# Mutational analysis of a nanobody designed against a DUF2147 protein

The starting design was a 120-residue nanobody modelled against a DUF2147 domain-containing protein from a Bacteroidota bacterium, with its CDR3 lying across the target's strands.

Target sequence: MKSQRLIGILFILMAGKGVPAQSIEGVWKGTSSCQIKSSPCRDEIVVYHISKDSTGKSYEVIANKMVEGKEEHMGTLNFTYDDKQKVFVSVDSARNARWDFKLTGNAMKGTLMYKGDLYRLVDVKKEN

Starting nanobody: QVQLQESGGGLVQAGGSLRLSCAASGSTSSIKYMGWYRQAPGKEREQVAGIDNYGSTYYADSVKGRFTISRDNDTVYLQMNSLKPEDTAVYYCAAYLKTKNRFFDEPAYWGQGTQVTVSS

Binder F103 and F104 covered a largely hydrophobic surface including target L77, W99, Y114 and Y119. Binder K32, Y33, Q47, Y58 and Y96 gathered around the target's K37–P40 loop. Numbering is sequential along each chain and follows no antibody scheme. All structures and outcomes came from comparing computed predictions, not from measurement. Each round mutated the best design so far, called the template.

Round 1. R102→W/F104→W altered CDR3, where R102 made a backbone hydrogen bond with target M74 and F104 lay against target R95, A97, L112, Y114 and Y119. Should the binder carry this pair, its affinity was predicted to fall. W102 reached target L77, while W104 kept the same neighbours. The larger rings may have fitted less well, but the contacts did not show which was responsible.

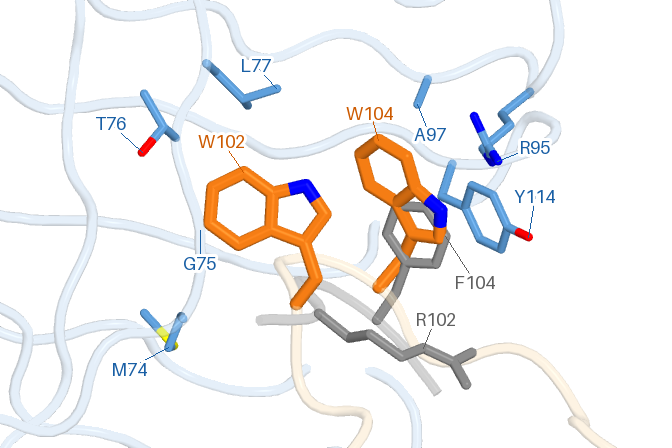
R102→W/F104→W near target M74, L77, R95 and Y114, with old side chains gray, new ones orange and target residues blue. In every panel, a dashed line is a polar contact in that particular model; only those that persist from model to model count as bonds in the text.

Round 2. N101→D/F103→L replaced an asparagine touching target H73 and M74 and a ring contacting target A63, M74, G75, L77 and W99. In the template, the pair seemed inconsequential for predicted binding and was not kept. D101 formed a salt bridge with target R95, and L103 retained the ring's partners except A63. The new charge pair may have offset reduced packing.

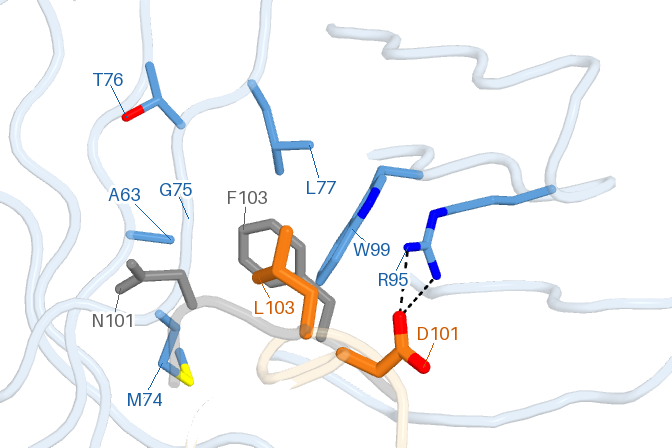
N101→D/F103→L beside target M74, L77, R95 and W99.

Round 3. Y58→L/R102→G changed the CDR2 tyrosine resting on target K37 and S38 and the arginine paired with the backbone of target M74. The modelled interaction lost much of its strength against the template. The variant could not be placed reliably. Glycine can still make backbone hydrogen bonds, so a looser CDR3 or the missing tyrosine ring was a plausible cause.

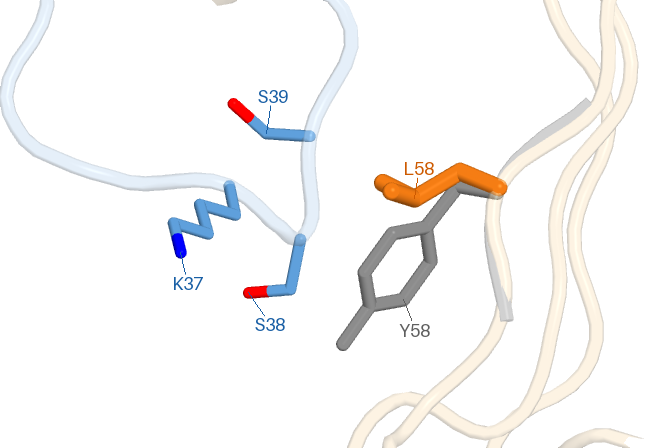
Y58→L laid onto the template's pose, near target K37, S38 and S39.

Round 4. Y96→Q/R102→L exchanged a ring lying against target P40 and, again, the backbone partner of target M74. The mutations were predicted to make the nanobody bind far worse. No dependable pose emerged. Aromatic rings stack well on proline, so Y96 may have helped hold the target loop, although its role was not isolated.

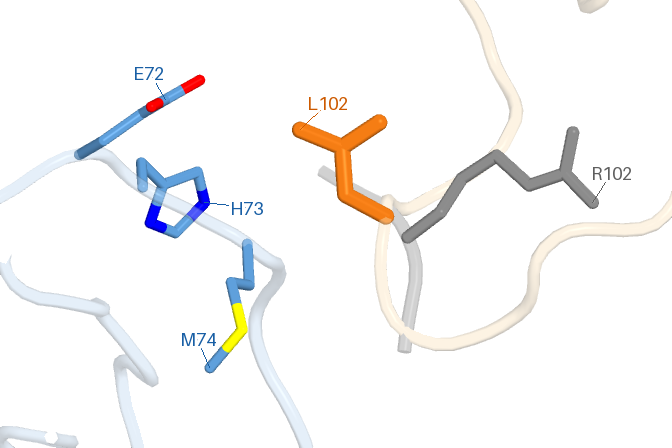
R102→L beside target E72, H73 and M74.

Round 5. N101→F/E106→W introduced aromatics where N101 touched target H73 and M74, and where E106 hydrogen-bonded to target Y114 and paired with target K115. The takeaway was that predicted binding deteriorated sharply. The binder's position became uncertain, perhaps through added bulk or the loss of the glutamate's polar contacts.

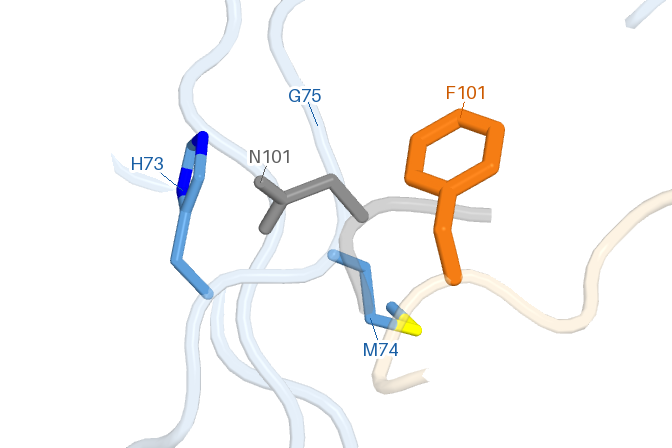
N101→F superimposed on the template's pose, near target H73, M74 and G75.

Round 6. D52→Y/F103→Y/F104→V changed a CDR2 aspartate that grazed target R42 and both phenylalanines on the hydrophobic surface. By prediction, this variant probably bound much less strongly. Without a reliable pose, no contacts were available to explain the loss or assign it to one mutation.

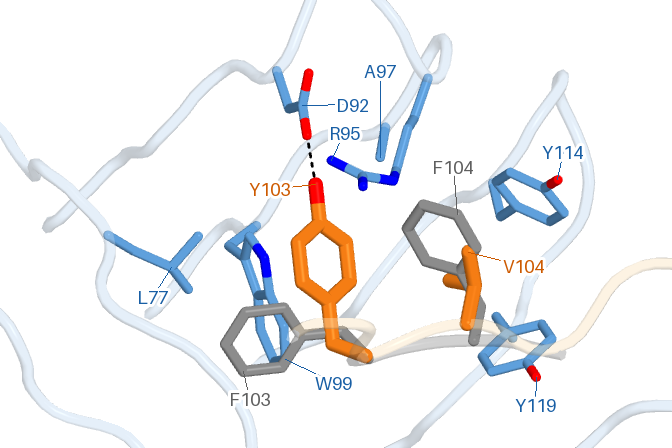
F103→Y/F104→V near target L77, D92, W99 and Y114.

Round 7. Y58→D/D105→N/E106→Y redistributed negative charge. Y58 had contacted target K37 and S38, D105 target P40 and Y119, and E106 target Y114 and K115. With these mutations, affinity was expected to fall steeply. The complex had no well-defined arrangement. Removing both CDR3 acids along with the CDR2 ring may have disturbed several anchors at once.

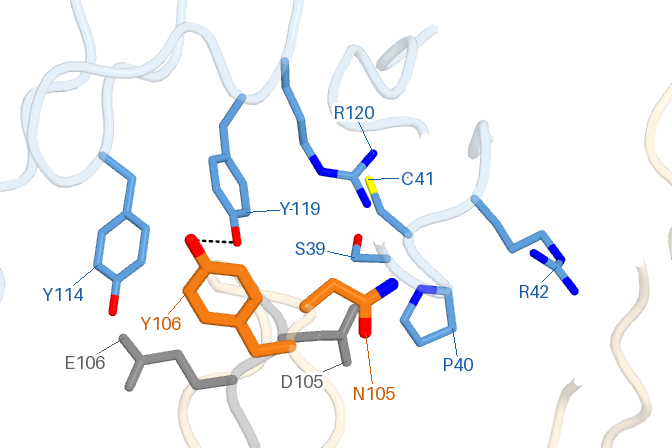
D105→N/E106→Y near target P40, Y114 and Y119.

Round 8. Y58→R/F104→Y altered the rings beside target K37 and S38 and beside target R95, Y114 and Y119. Placed in the template, the pair appeared unfavorable to modelled binding. R58 hydrogen-bonded to the backbone of target S39 and C41, and Y104 to target D92. However, R58 also approached target R42, and repulsion or the cost of burying polar groups may have outweighed the new bonds.

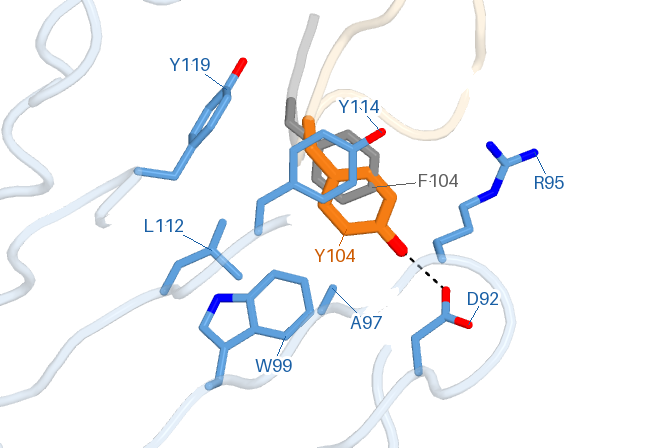
F104→Y among target D92, R95, Y114 and Y119.

Round 9. K32→Y/F103→Y/F104→V combined a CDR1 mutation, at a lysine touching target P40, with changes to both phenylalanines on the target's strands. The computed interaction gained strength, and this variant replaced the starting design as the template. Y32 stayed against target P40. Y103 hydrogen-bonded to target D92 while contacting L77, W99 and L112, and V104 rested on target Y114 and Y119. Binder N101 gained hydrogen bonds with target T76 and R95, and the salt bridge of binder E106 moved from target K115 to R95. The smaller valine may have let Y103 reach its polar partner. The same CDR3 pair had fared poorly in round 6, so its effect apparently depended on binder position 32 or 52.

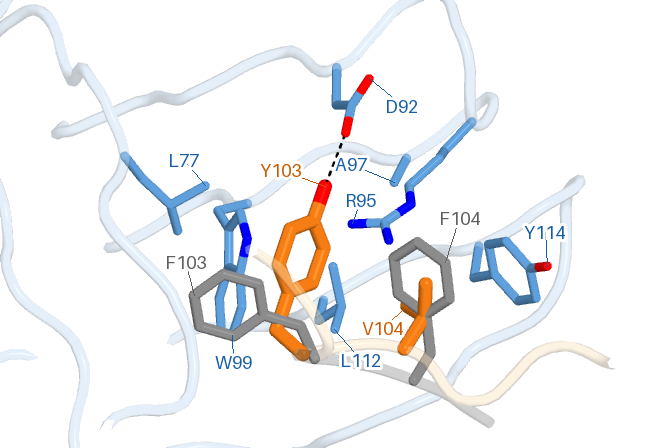
F103→Y/F104→V among target L77, D92, W99 and L112.

Round 10. N101→I/Y103→F/V104→F restored both phenylalanines and replaced the asparagine bonded to target T76 and R95. Y103 had bonded to target D92, and V104 had touched target Y114 and Y119. These mutations made the modelled nanobody bind far worse. The rings largely resumed their original packing, while I101 only brushed the surface. Lost hydrogen bonds at positions 101 and 103 offered a likely explanation.

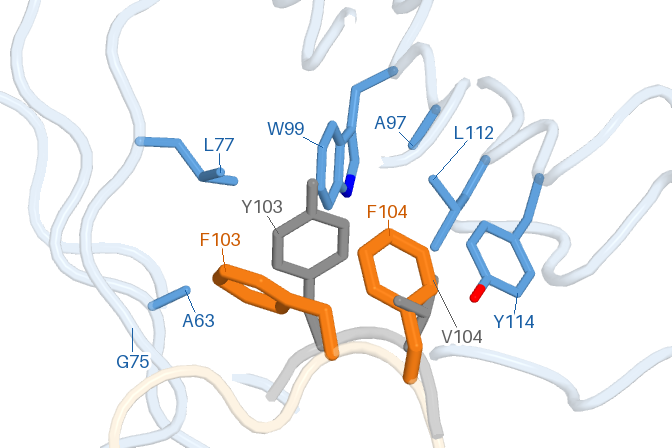
Y103→F/V104→F near target A63, L77, W99 and Y114.

Round 11. R102→W/D105→P/A108→E again changed CDR3. In this template, R102 formed a salt bridge with target E72 and bonded to the backbone of target H73 and M74. D105 bonded to target C41 and Y119, and A108 had no consistent partner. In short, predicted binding deteriorated. The pose shifted, with W102 reaching target D92 and W99, P105 lying on target Y114 and Y119, and E108 pairing with target R95. These gains apparently did not repay the bonds lost at positions 101, 102 and 105, the last of which no longer had a carboxylate or backbone NH.

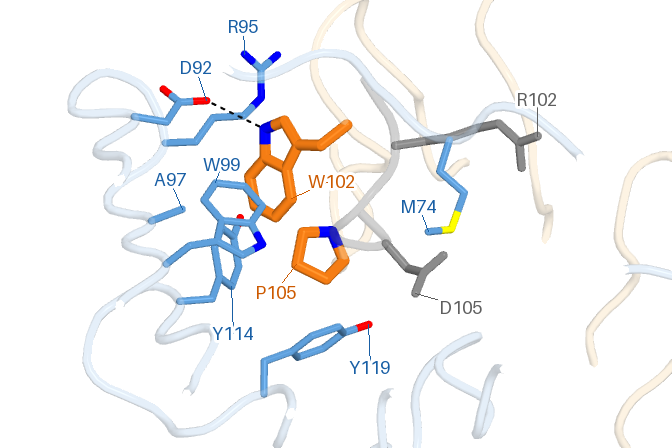
R102→W/D105→P near target M74, D92, W99 and Y119.

Round 12. Y96→K/R102→A replaced the ring on target P40 and the arginine running along target E72, H73 and M74. The variant probably bound far less strongly, according to the prediction. Its placement was unresolved. As in round 4, changing both positions may have loosened the hold on loop and strand together.

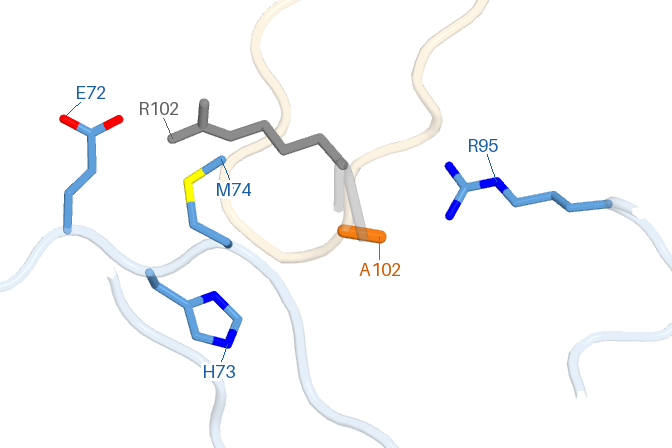
R102→A overlaid on the template's pose, near target E72, H73 and M74.

Round 13. D52→Y/Y54→D swapped two CDR2 residues, neither of which contacted the target consistently in this template. With the swap, affinity was predicted to rise, and the variant became the template. Y52 lay against target P40 and R42 and hydrogen-bonded to the P40 backbone. Target R42 also gained a salt bridge from binder D54 and a hydrogen bond from binder S56, while binder Y32 left target P40. The acid was probably better placed to meet the arginine from position 54. D52→Y had also featured in round 6, so it was not beneficial in every combination.

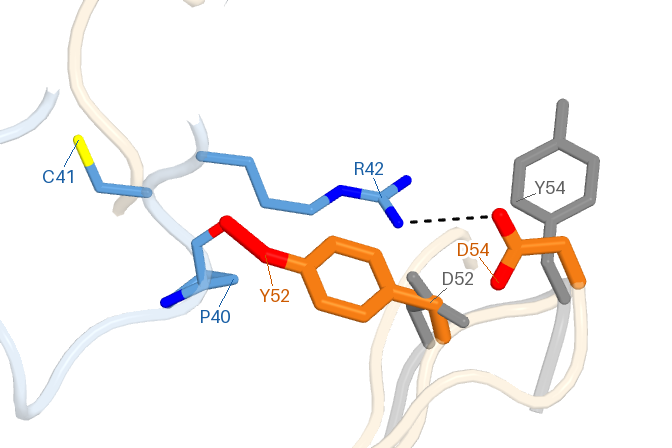
D52→Y/Y54→D beside target P40, C41 and R42.

Round 14. V104→N/D105→R replaced a valine contacting target R95, Y114 and Y119 and reversed the charge of the aspartate bonded to target C41 and Y119. In the template, the pair seemed strongly unfavorable to computed binding. N104 made little contact. R105 paired with target D117 but lacked the aspartate's hydrogen bonds, and binder N101 lost its own. Weaker nonpolar packing and a rearranged CDR3 probably outweighed the new salt bridge.

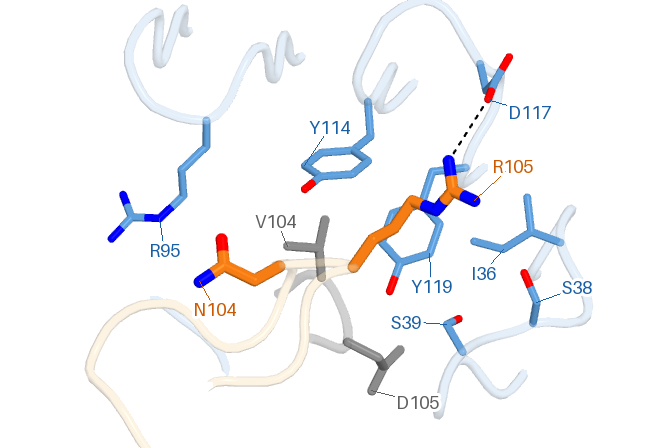
V104→N/D105→R near target I36, R95, D117 and Y119.

Round 15. R102→Y/Y103→H/D105→S altered the partners of target E72, D92 and C41, respectively. The predicted interaction lost strength against the template. Y102 kept the backbone pairing with target M74 but offered E72 a hydrogen bond in place of a salt bridge. H103 no longer bonded to target D92, and S105 held target Y119 but not C41. These losses may have accumulated, despite a new salt bridge between binder K98 and target E72.

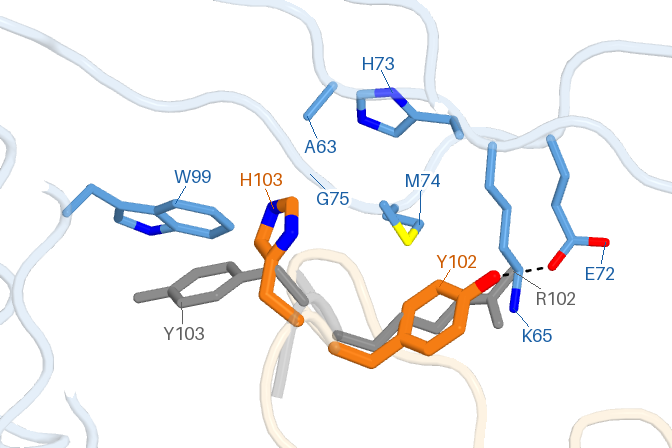
R102→Y/Y103→H near target K65, E72, M74 and W99.

Round 16. Y33→L/N101→Y/Y103→R changed a CDR1 ring on target P40, the asparagine bonded to target T76 and R95, and the tyrosine bonded to target D92. The mutations were expected to make the nanobody bind far worse. L33 still touched target P40, but Y101 scarcely reached target T76. R103 paired with target E44 while sitting on hydrophobic residues near target R120. Missing hydrogen bonds and a partly buried charge beside another arginine were plausible causes.

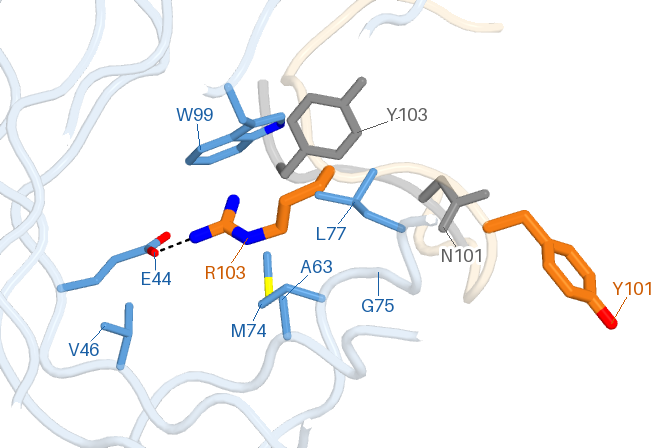
N101→Y/Y103→R near target E44, M74, L77 and W99.

The best design came from round 13 and carried K32→Y/D52→Y/Y54→D/F103→Y/F104→V. It was predicted to bind far better than the starting design, with a confidently modelled interface.

Final nanobody: QVQLQESGGGLVQAGGSLRLSCAASGSTSSIYYMGWYRQAPGKEREQVAGIYNDGSTYYADSVKGRFTISRDNDTVYLQMNSLKPEDTAVYYCAAYLKTKNRYVDEPAYWGQGTQVTVSS

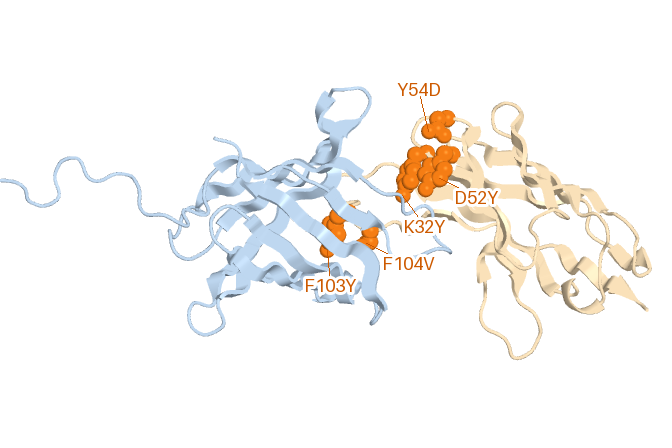
The final complex, with the target pale blue, the binder pale orange and side chains that differ from the start as orange spheres.

On the target's strands, the predictions favored a CDR3 that combined packing with specific polar bonds. Binder Y103 covered target L77 and W99 while bonding to D92, beside a small nonpolar V104 on target Y114 and Y119. Around them, binder N101 engaged target T76 and R95, R102 engaged target E72 through M74, D105 target C41 and Y119, and E106 target R95 and Y114. On the target loop, the favored design placed aromatic Y33, Y52 and Y96 around target P40, Y58 against target S38, and acidic D54 with polar S56 at target R42.

The predictions disfavored variants with bulky hydrophobic residues at binder position 101, replacements for R102 or D105, loss of the rings at 58 or 96, or positive charge near target R42 or R120. A new salt bridge did not rescue variants that gave up established hydrogen bonds. Because every round changed several residues, these preferences applied to combinations and were not established for single mutations.